User: What surface does the nanobody cover on this target, an ANAPC4_WD40 domain-containing protein from Strongyloidea?

Target: MEKIFAWSPCSGWLCLASQVQAAVQINFFTHKGARLESVVVQRKGTVSTLAWHPSSVIVIVGWSEGLLTAISPEKNEEITVEEELKSNVKFLLFSDDGKCLWAVLEDGNCNLYSFTTNNSMEKIGQANVGDNPTAFCKRLNL

Starting binder: QVQLVESGGGLVQAEGSLRLSCLVSGDISGIKWIGWYRQAPGKQREFVARISRVEIIFYADSVRGRFTISKDNSKKTLYLQMGSLQPEDTAVYYCRLKARGDYWGQGTQVTVSS

Co-folded model of the target and the binder:
């Protein structure tokens, strides 16, 4: 995992995860290109995937250690969505309306999360898709 | 069951620097974040900075670029490095830890003279 980035579809903000030696550095940039200094991330480990919420300035960060975090850089808020997944988070996919998030793991498990009021996230389901989680995500038309 | 003890406050001239420490003791399993708040005379307590368990840091706009929060897990200590201090930074600074409970230290006085 060298570099991963994504633009927010609703705000144009950029989330950039870069590997710097043994650590990941995550930076946020506004739509005008200014780096946001009020939110700082530098952790050992790797980021496997990013997904912006389709209509809110919220990004979900999937860490290869099985950690999922939601960051609201505009509101200076963060929550840990999932801490002890037993596999690498390979894909994060929001539903078009932003009410649901699929986390697809390399071990073939998929977790479904709902967003509730005030950006709360709750695990509401799980499925196993066998040895091909990439094909499963494509079949869900996400 | 969690105790927080601040230290490092004092009197400093404007544009000076101070480093605050917060020693953490007790059971911190389940910690969500730890941070600093401050209360100036006659004002409400306000957020300064926090660091989450996964090391995401948030700063108040009034201190970003001047203050740096950090922690040393081996010493169970939270730090606040304060630079470019101004008289408006004069306050009692409190360490706060959020887990299942919500814990506050007793505070340390920082006074910045003009």
């Amino acid at each position: 995992m060298e570099k991963i980035f994504a633009w927010s579809p609703c705000s144009g903000w950029l989330c950039l995860a870069s590997q710097v030696q043994a650590a990941v550095q995550i930076n946020f940039f506004t739509h005008k290109g200014a780096r946001l200094e009020s939110v700082v991330v530098q952790r050992k480990g790797t980021v496997s995937t990013l997904a912006w919420h389709p209509s809110s300035v919220i990004v979900i960060v999937g860490w290869s250690e099985g950690l999922l975090t939601a960051i609201s850089p505009e509101k200076n808020e963060e929550i840990t969505v999932e801490e002890e997944l037993k596999s690498n988070v390979k894909f994060l996919l929001f539903s078009d309306d932003g009410k649901c998030l699929w986390a697809v793991l390399e071990d073939g498990n998929c977790n479904l999360y709902s967003f509730t009021t005030n950006n709360s996230m709750e695990k509401i389901g799980q499925a196993n898709v066998g040895d091909n989680p990439t094909a499963f995500c494509k079949r869900l038309n996400l | 069951q969690v105790q927080l003890v601040e230290s490092g406050g004092g009197l400093v001239q404007a544009e000076g620097s101070l480093r605050l420490s917060c020693l953490v003791s007790g059971d911190i399993s389940g910690i969500k974040w730890i941070g600093w708040y401050r209360q100036a005379p006659g004002k409400q307590r306000e957020f300064v900075a926090r660091i989450s368990r996964v090391e995401i840091i948030f700063y108040a706009d009034s201190v970003r670029g001047r203050f740096t929060i950090s922690k040393d897990n081996s010493k169970k200590t939270l730090y606040l490095q304060m630079g470019s201090l101004q008289p408006e930074d004069t306050a009692v600074y409190y360490c706060r830890l959020k887990a299942r409970g919500d814990y506050w230290g007793q505070g340390t006085q920082v006074t910045v003279s003009s």

Reply: Its CDR2 lies along a strand edge at target S38 to R43 and reaches across to N76, E77, E78 and E83. Both chains are numbered sequentially, without antibody numbering. Every structure and binding effect here is a model prediction, not an experimental finding.

User: Binder V54 packs against target L67, and its backbone hydrogen-bonds to R43. Would V54M bind less well?

Reply: No, it is predicted to bind about as well. Methionine keeps the L67 contact, but the R43 bond and binder R53's salt bridge disappear. The starting design remains the incumbent, the best so far.

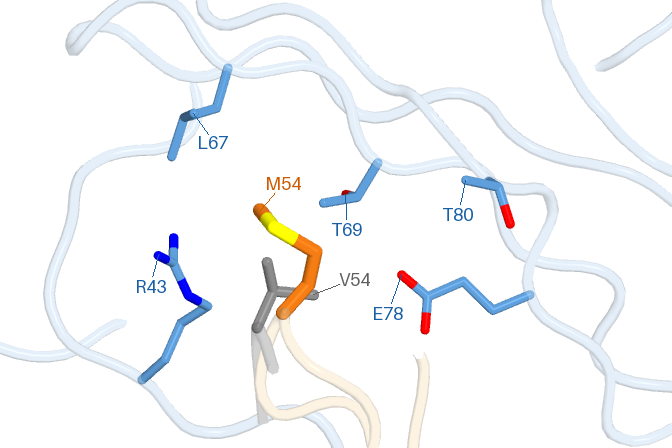
V54M near target R43 and L67, with the old side chain gray, the new orange and target residues blue. These views use one predicted model apiece and draw its polar contacts as dashes; the text counts only contacts that most of the models share.

User: Binder E55 grazes target V40 to R43, while F58 rests on V39 and N76 to E78. Which direction does binding move with E55V+F58H?

Reply: Sharply downward in the prediction, with no reliable pose. Histidine may be too polar to replace phenylalanine, though E55V could contribute.

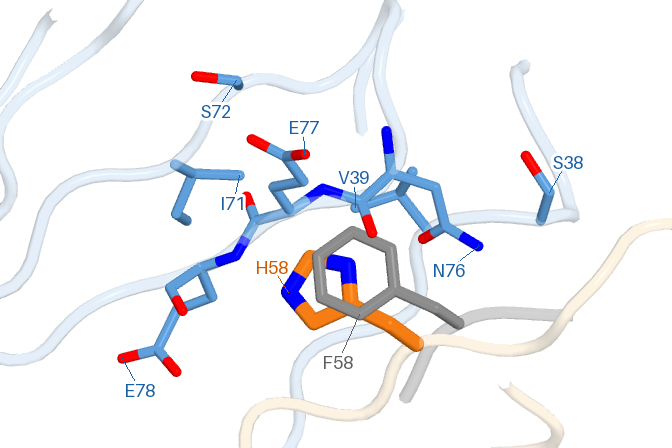
F58H near target V39, I71 and E78.

User: Binder R53 forms a salt bridge with target E83. How does R53E+E55S affect the favourability of binding?

Reply: Predicted favourability goes down. S55 hardly makes contact, and E53 hydrogen-bonds to target T80 but sits near E83, suggesting repulsion.

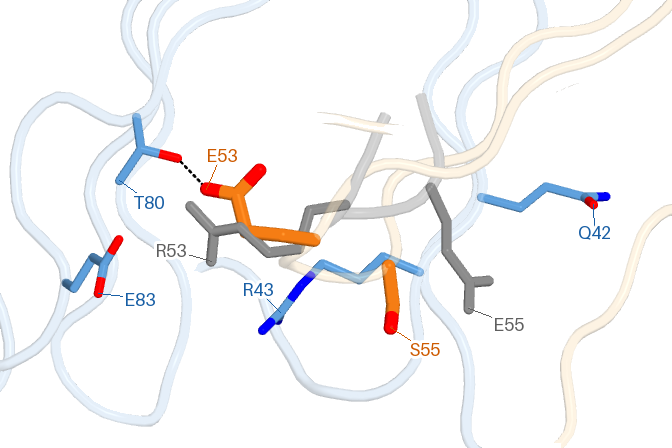
R53E+E55S near target R43, T80 and E83.

User: Binder S52 brushes target E78, V54 meets L67, and I56 packs against V41, I71 and E78. What would you expect from S52H+V54Q+I56W?

Reply: Expect much weaker binding. No credible complex emerges, perhaps because three larger side chains crowd the interface.

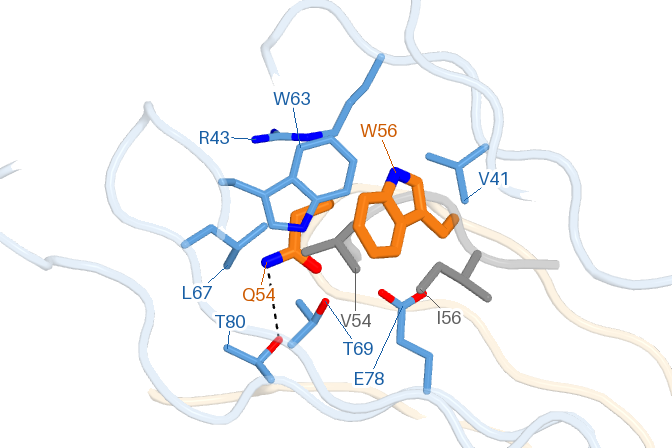
I56W+V54Q near target V41, L67 and E78.

User: Binder I57 packs and pairs backbones with target V40. Could I57V weaken the interaction?

Reply: Unlikely; predicted binding stays similar. V57 pairs with target Q42 instead, suggesting the strand can slide. The incumbent stands.

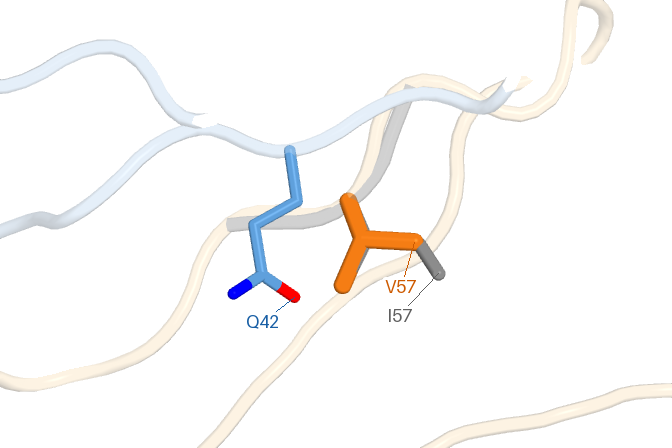
I57V near target Q42, with the old binder overlaid on the new pose.

User: Binder R50 hydrogen-bonds to target N76's backbone, and I56 touches V41, I71 and E78. Would R50T+I56V bind less well?

Reply: No, it is predicted to bind better and becomes the incumbent. T50 has no stable partner, V56 packs on target E78, and binder I57 now pairs with Q42. Smaller side chains may let the strand settle, but neither substitution is isolated.

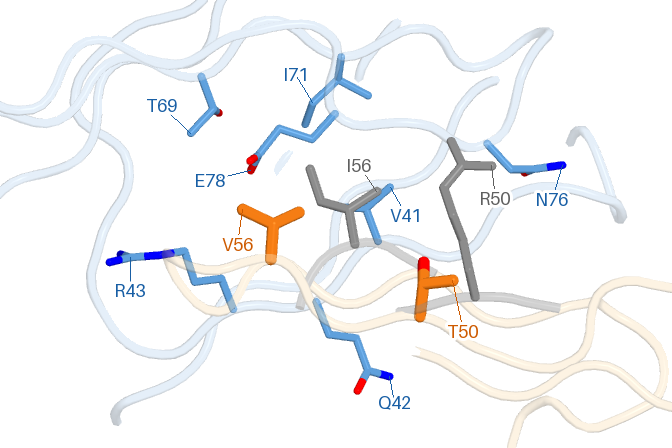
R50T+I56V near target V41, N76 and E78.

User: Starting from that I57 pairing with Q42, which direction does binding move with I57Q?

Reply: Upward, by prediction, so Q57 is carried forward. It keeps the pairing and packing, while binder S52 gains packing on target E78 and V56 on W63. Glutamine plausibly suits its polar neighbour better.

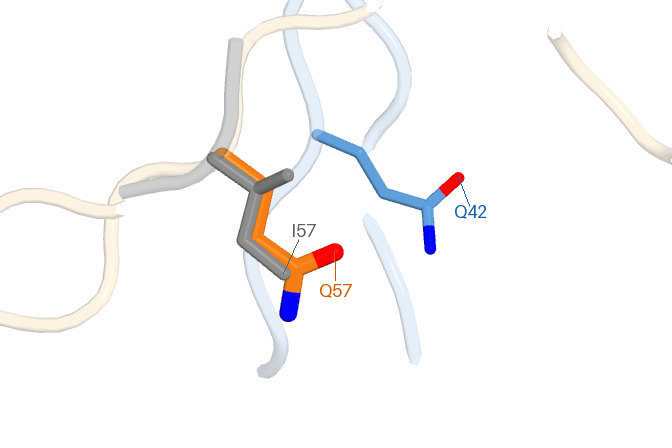
I57Q beside target Q42.

User: Binder T50 skims target N76, and F58 contacts V41, I71 and N76 to E78. How does T50H+F58Y affect favourability?

Reply: Computed favourability goes down. H50 bonds to N76's backbone, but Y58 packs only on V41, and the new S52 and V56 contacts vanish. The ring seems poorly seated in this variant.

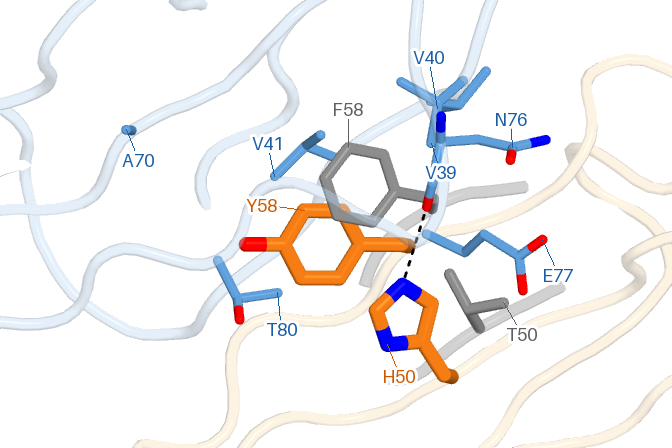
T50H+F58Y near target V41, N76 and E77.

User: Binder V54 touches target R43, L67 and E78, V56 touches W63 and E78, and Q57 lies against Q42. What would you expect from V54T+V56I+Q57I?

Reply: Expect far weaker binding. T54 hydrogen-bonds to E78, but I56 leaves W63 and I57 stops packing on Q42. Those losses may outweigh the bond.

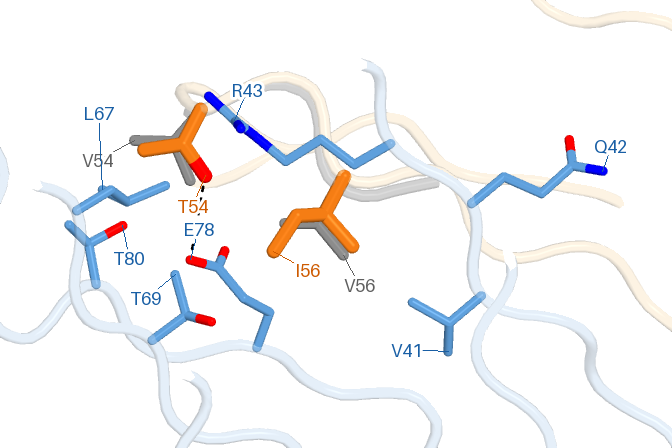
V54T+V56I near target R43, L67 and E78.

User: Could V54T+V56I alone, replacing those same valines, weaken the interaction?

Reply: Yes, predicted binding weakens, though less severely, which supports keeping Q57. T54 again bonds to target E78, while I56 leaves E78 for R43, T69 and I71, retaining W63. The contacts don't clearly explain the decline.

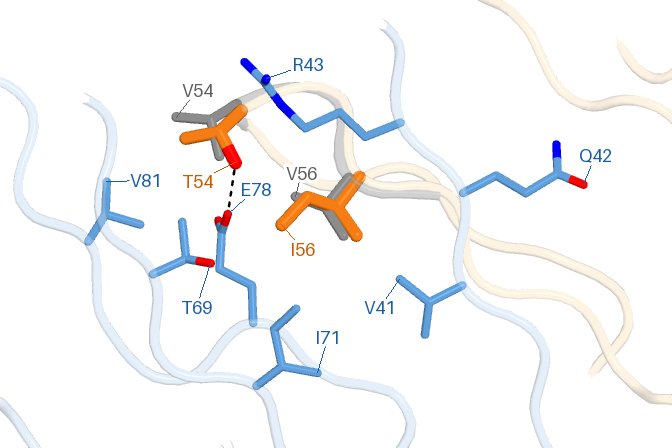
V54T+V56I near target T69, I71 and E78.

User: Binder R53 pairs with target E83, V56 meets W63 and E78, and Y59 pairs backbones with V40. Would R53L+V56Y+Y59N bind less well?

Reply: Yes, far less well by prediction, with no dependable pose. Lost charge and added bulk at position 56 are both plausible causes.

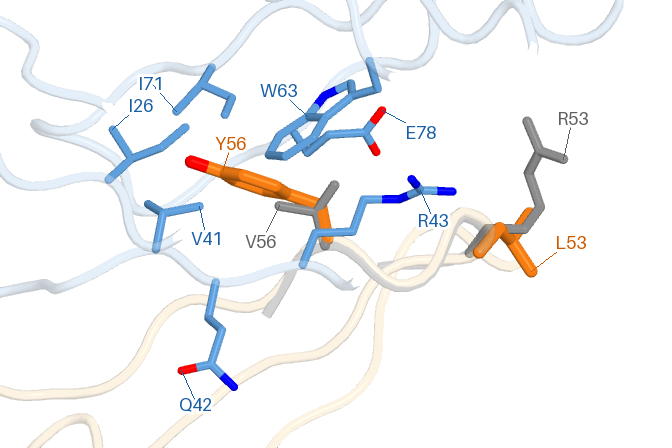
R53L+V56Y near target W63 and E78, overlaid on the earlier pose.

User: Binder T50 skims target N76, and S52 hydrogen-bonds to E78. Which direction does binding move with T50S+S52D?

Reply: Steeply downward in the model, which finds no convincing placement. Aspartate would face E78's negative charge, a likely but unisolated cause.

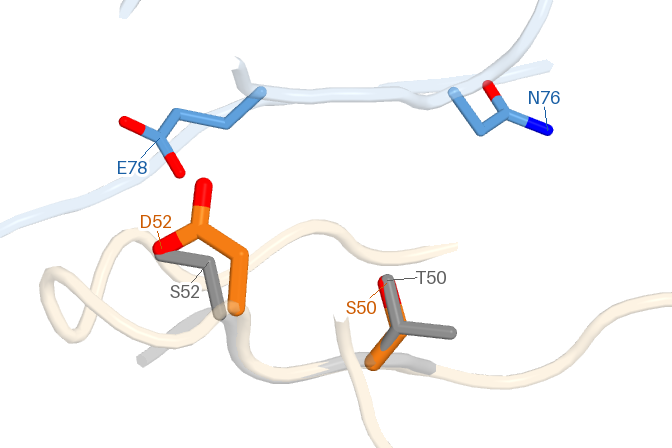
T50S+S52D near target N76 and E78, overlaid on the earlier pose.

User: How does R53S, replacing the partner of target E83, affect favourability?

Reply: Predicted favourability drops sharply. S53 makes no lasting contact, binder F47 loses target N76, and V56 loses W63. This single substitution suggests the long, positive side chain anchors the loop.

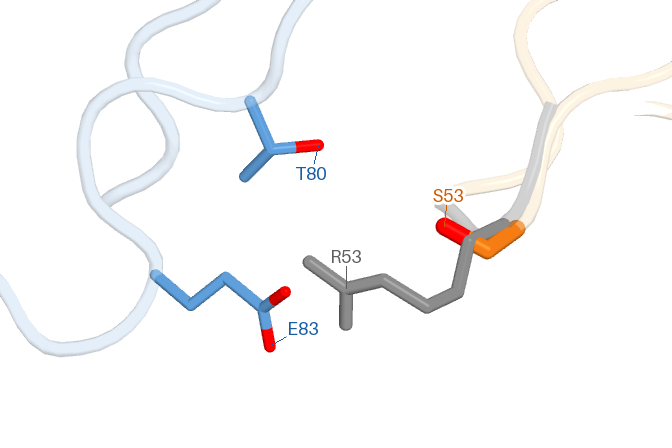
R53S near target T80 and E83.

User: Binder T50 grazes target N76, F58 spans V41, I71 and N76 to E78, and Y59 pairs with V40. What would you expect from T50H+F58Y+Y59L?

Reply: Expect stronger binding; this becomes the incumbent. H50 bonds to N76's backbone. Y58 keeps phenylalanine's contacts, adds V39, and hydrogen-bonds to E78's side chain and backbone. L59 keeps the V40 pairing and packs on Q42, while binder W33 bonds to E77 and Q57 to Q42's side chain. Only Y59L separates this from the unfavourable T50H+F58Y, so leucine apparently lets the tyrosine seat.

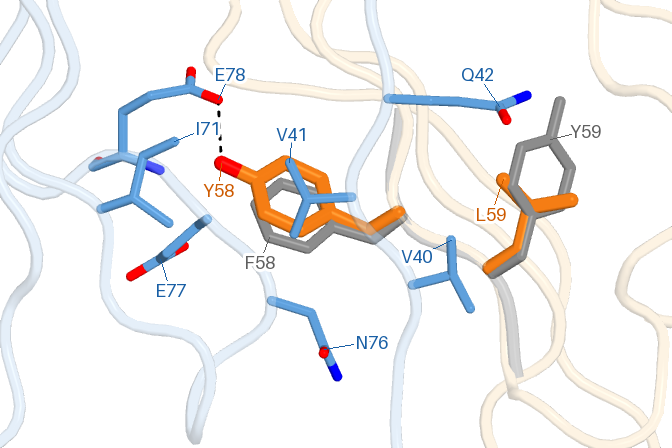
F58Y+Y59L near target V40, Q42 and E78.

User: Given that packing and bonding by binder Y58, could Y58H weaken the interaction?

Reply: Yes, greatly, according to the prediction, and no trustworthy pose remains. The smaller, more polar ring probably cannot cover the same patch.

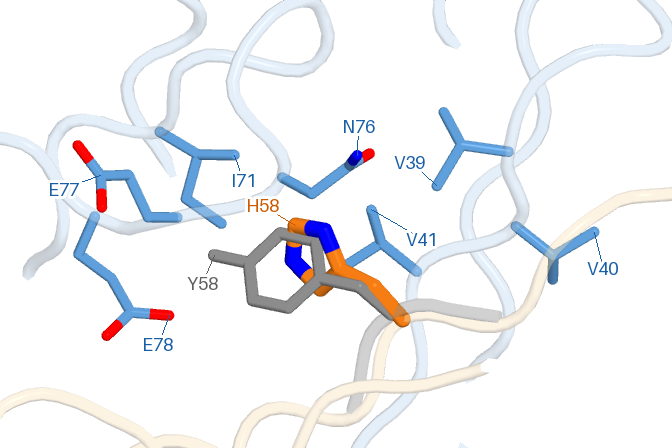
Y58H near target V41, I71 and E78, overlaid on the earlier pose.

User: Would R53K+Y58H, which also replaces target E83's partner, bind less well than the incumbent?

Reply: Yes, predicted binding is weaker. K53 keeps the salt bridge. H58 packs on target V39 and V41 and bonds to N76 and E78, but loses I71. Why this fares better than Y58H alone is unclear.

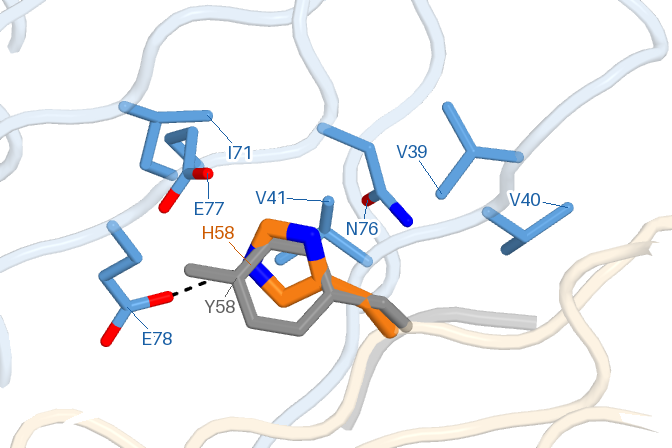
Y58H near target V39, V41 and E78.

User: Binder W33 bonds to target E77, R53 pairs with E83, and V54 packs on L67 and V81. Which direction does binding move with W33Y+R53P+V54T?

Reply: Far downward in the prediction. Y33 merely packs on E77, P53 has no steady partner, and T54 loses V81 while bonding to E78. The missing salt bridge probably contributes, as with R53S.

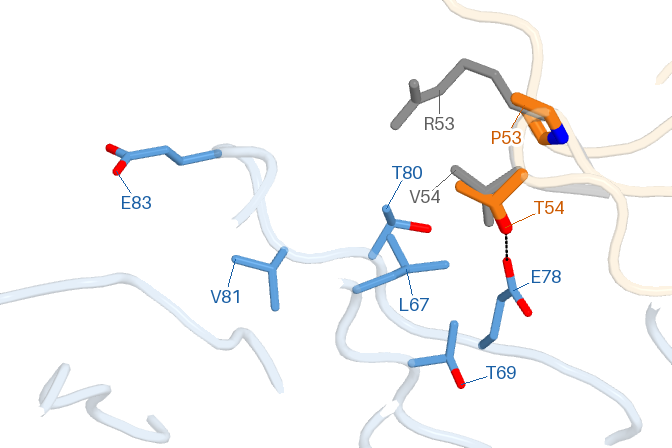
R53P+V54T near target L67, E78 and E83.

User: Binder Q57 and L59 both touch target Q42, and Y58 bonds to E78. How does Q57I+Y58F+L59Y affect favourability?

Reply: Computed favourability falls steeply. Backbone pairing survives, but I57 lacks the side-chain bond to Q42, and F58 loses V39 and the E78 bonds. Those polar contacts likely matter, though the three effects are inseparable.

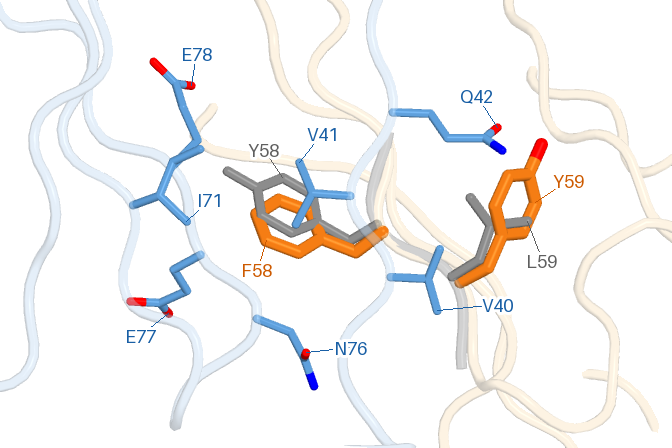
Y58F+L59Y near target V40, Q42 and E78.

User: Which design comes out best?

Reply: The one carrying R50H+I56V+I57Q+F58Y+Y59L. It is predicted to bind far better than the start, with a confidently modelled interface.

Final binder: QVQLVESGGGLVQAEGSLRLSCLVSGDISGIKWIGWYRQAPGKQREFVAHISRVEVQYLADSVRGRFTISKDNSKKTLYLQMGSLQPEDTAVYYCRLKARGDYWGQGTQVTVSS

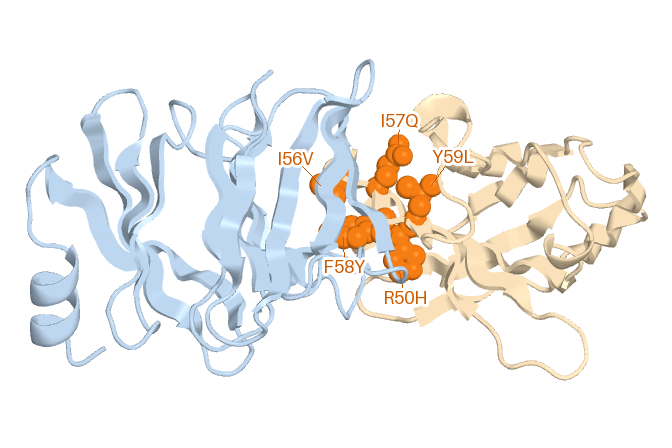
The final complex, target pale blue and binder pale orange, with side chains changed from the start as orange spheres.

User: What does this target want from a binder?

Reply: The predictions favor a CDR2 strand pairing with target V40 and Q42, with polar glutamine at binder position 57 and leucine at 59. Alongside that leucine, tyrosine at 58 covers target V39, V41 and I71 and bonds to E78, with histidine at 50 reaching N76. Position 53 wants a positive charge for target E83, 52 a small hydrogen-bond donor for E78, and 54 and 56 hydrophobic side chains for L67 and W63, with compact valine suiting both.

They disfavor losing the charge at 53 and placing histidine at 58. Acids facing target E78 or E83, aromatics at 56 and threonine at 54 also look unfavourable, though each appears only in combinations.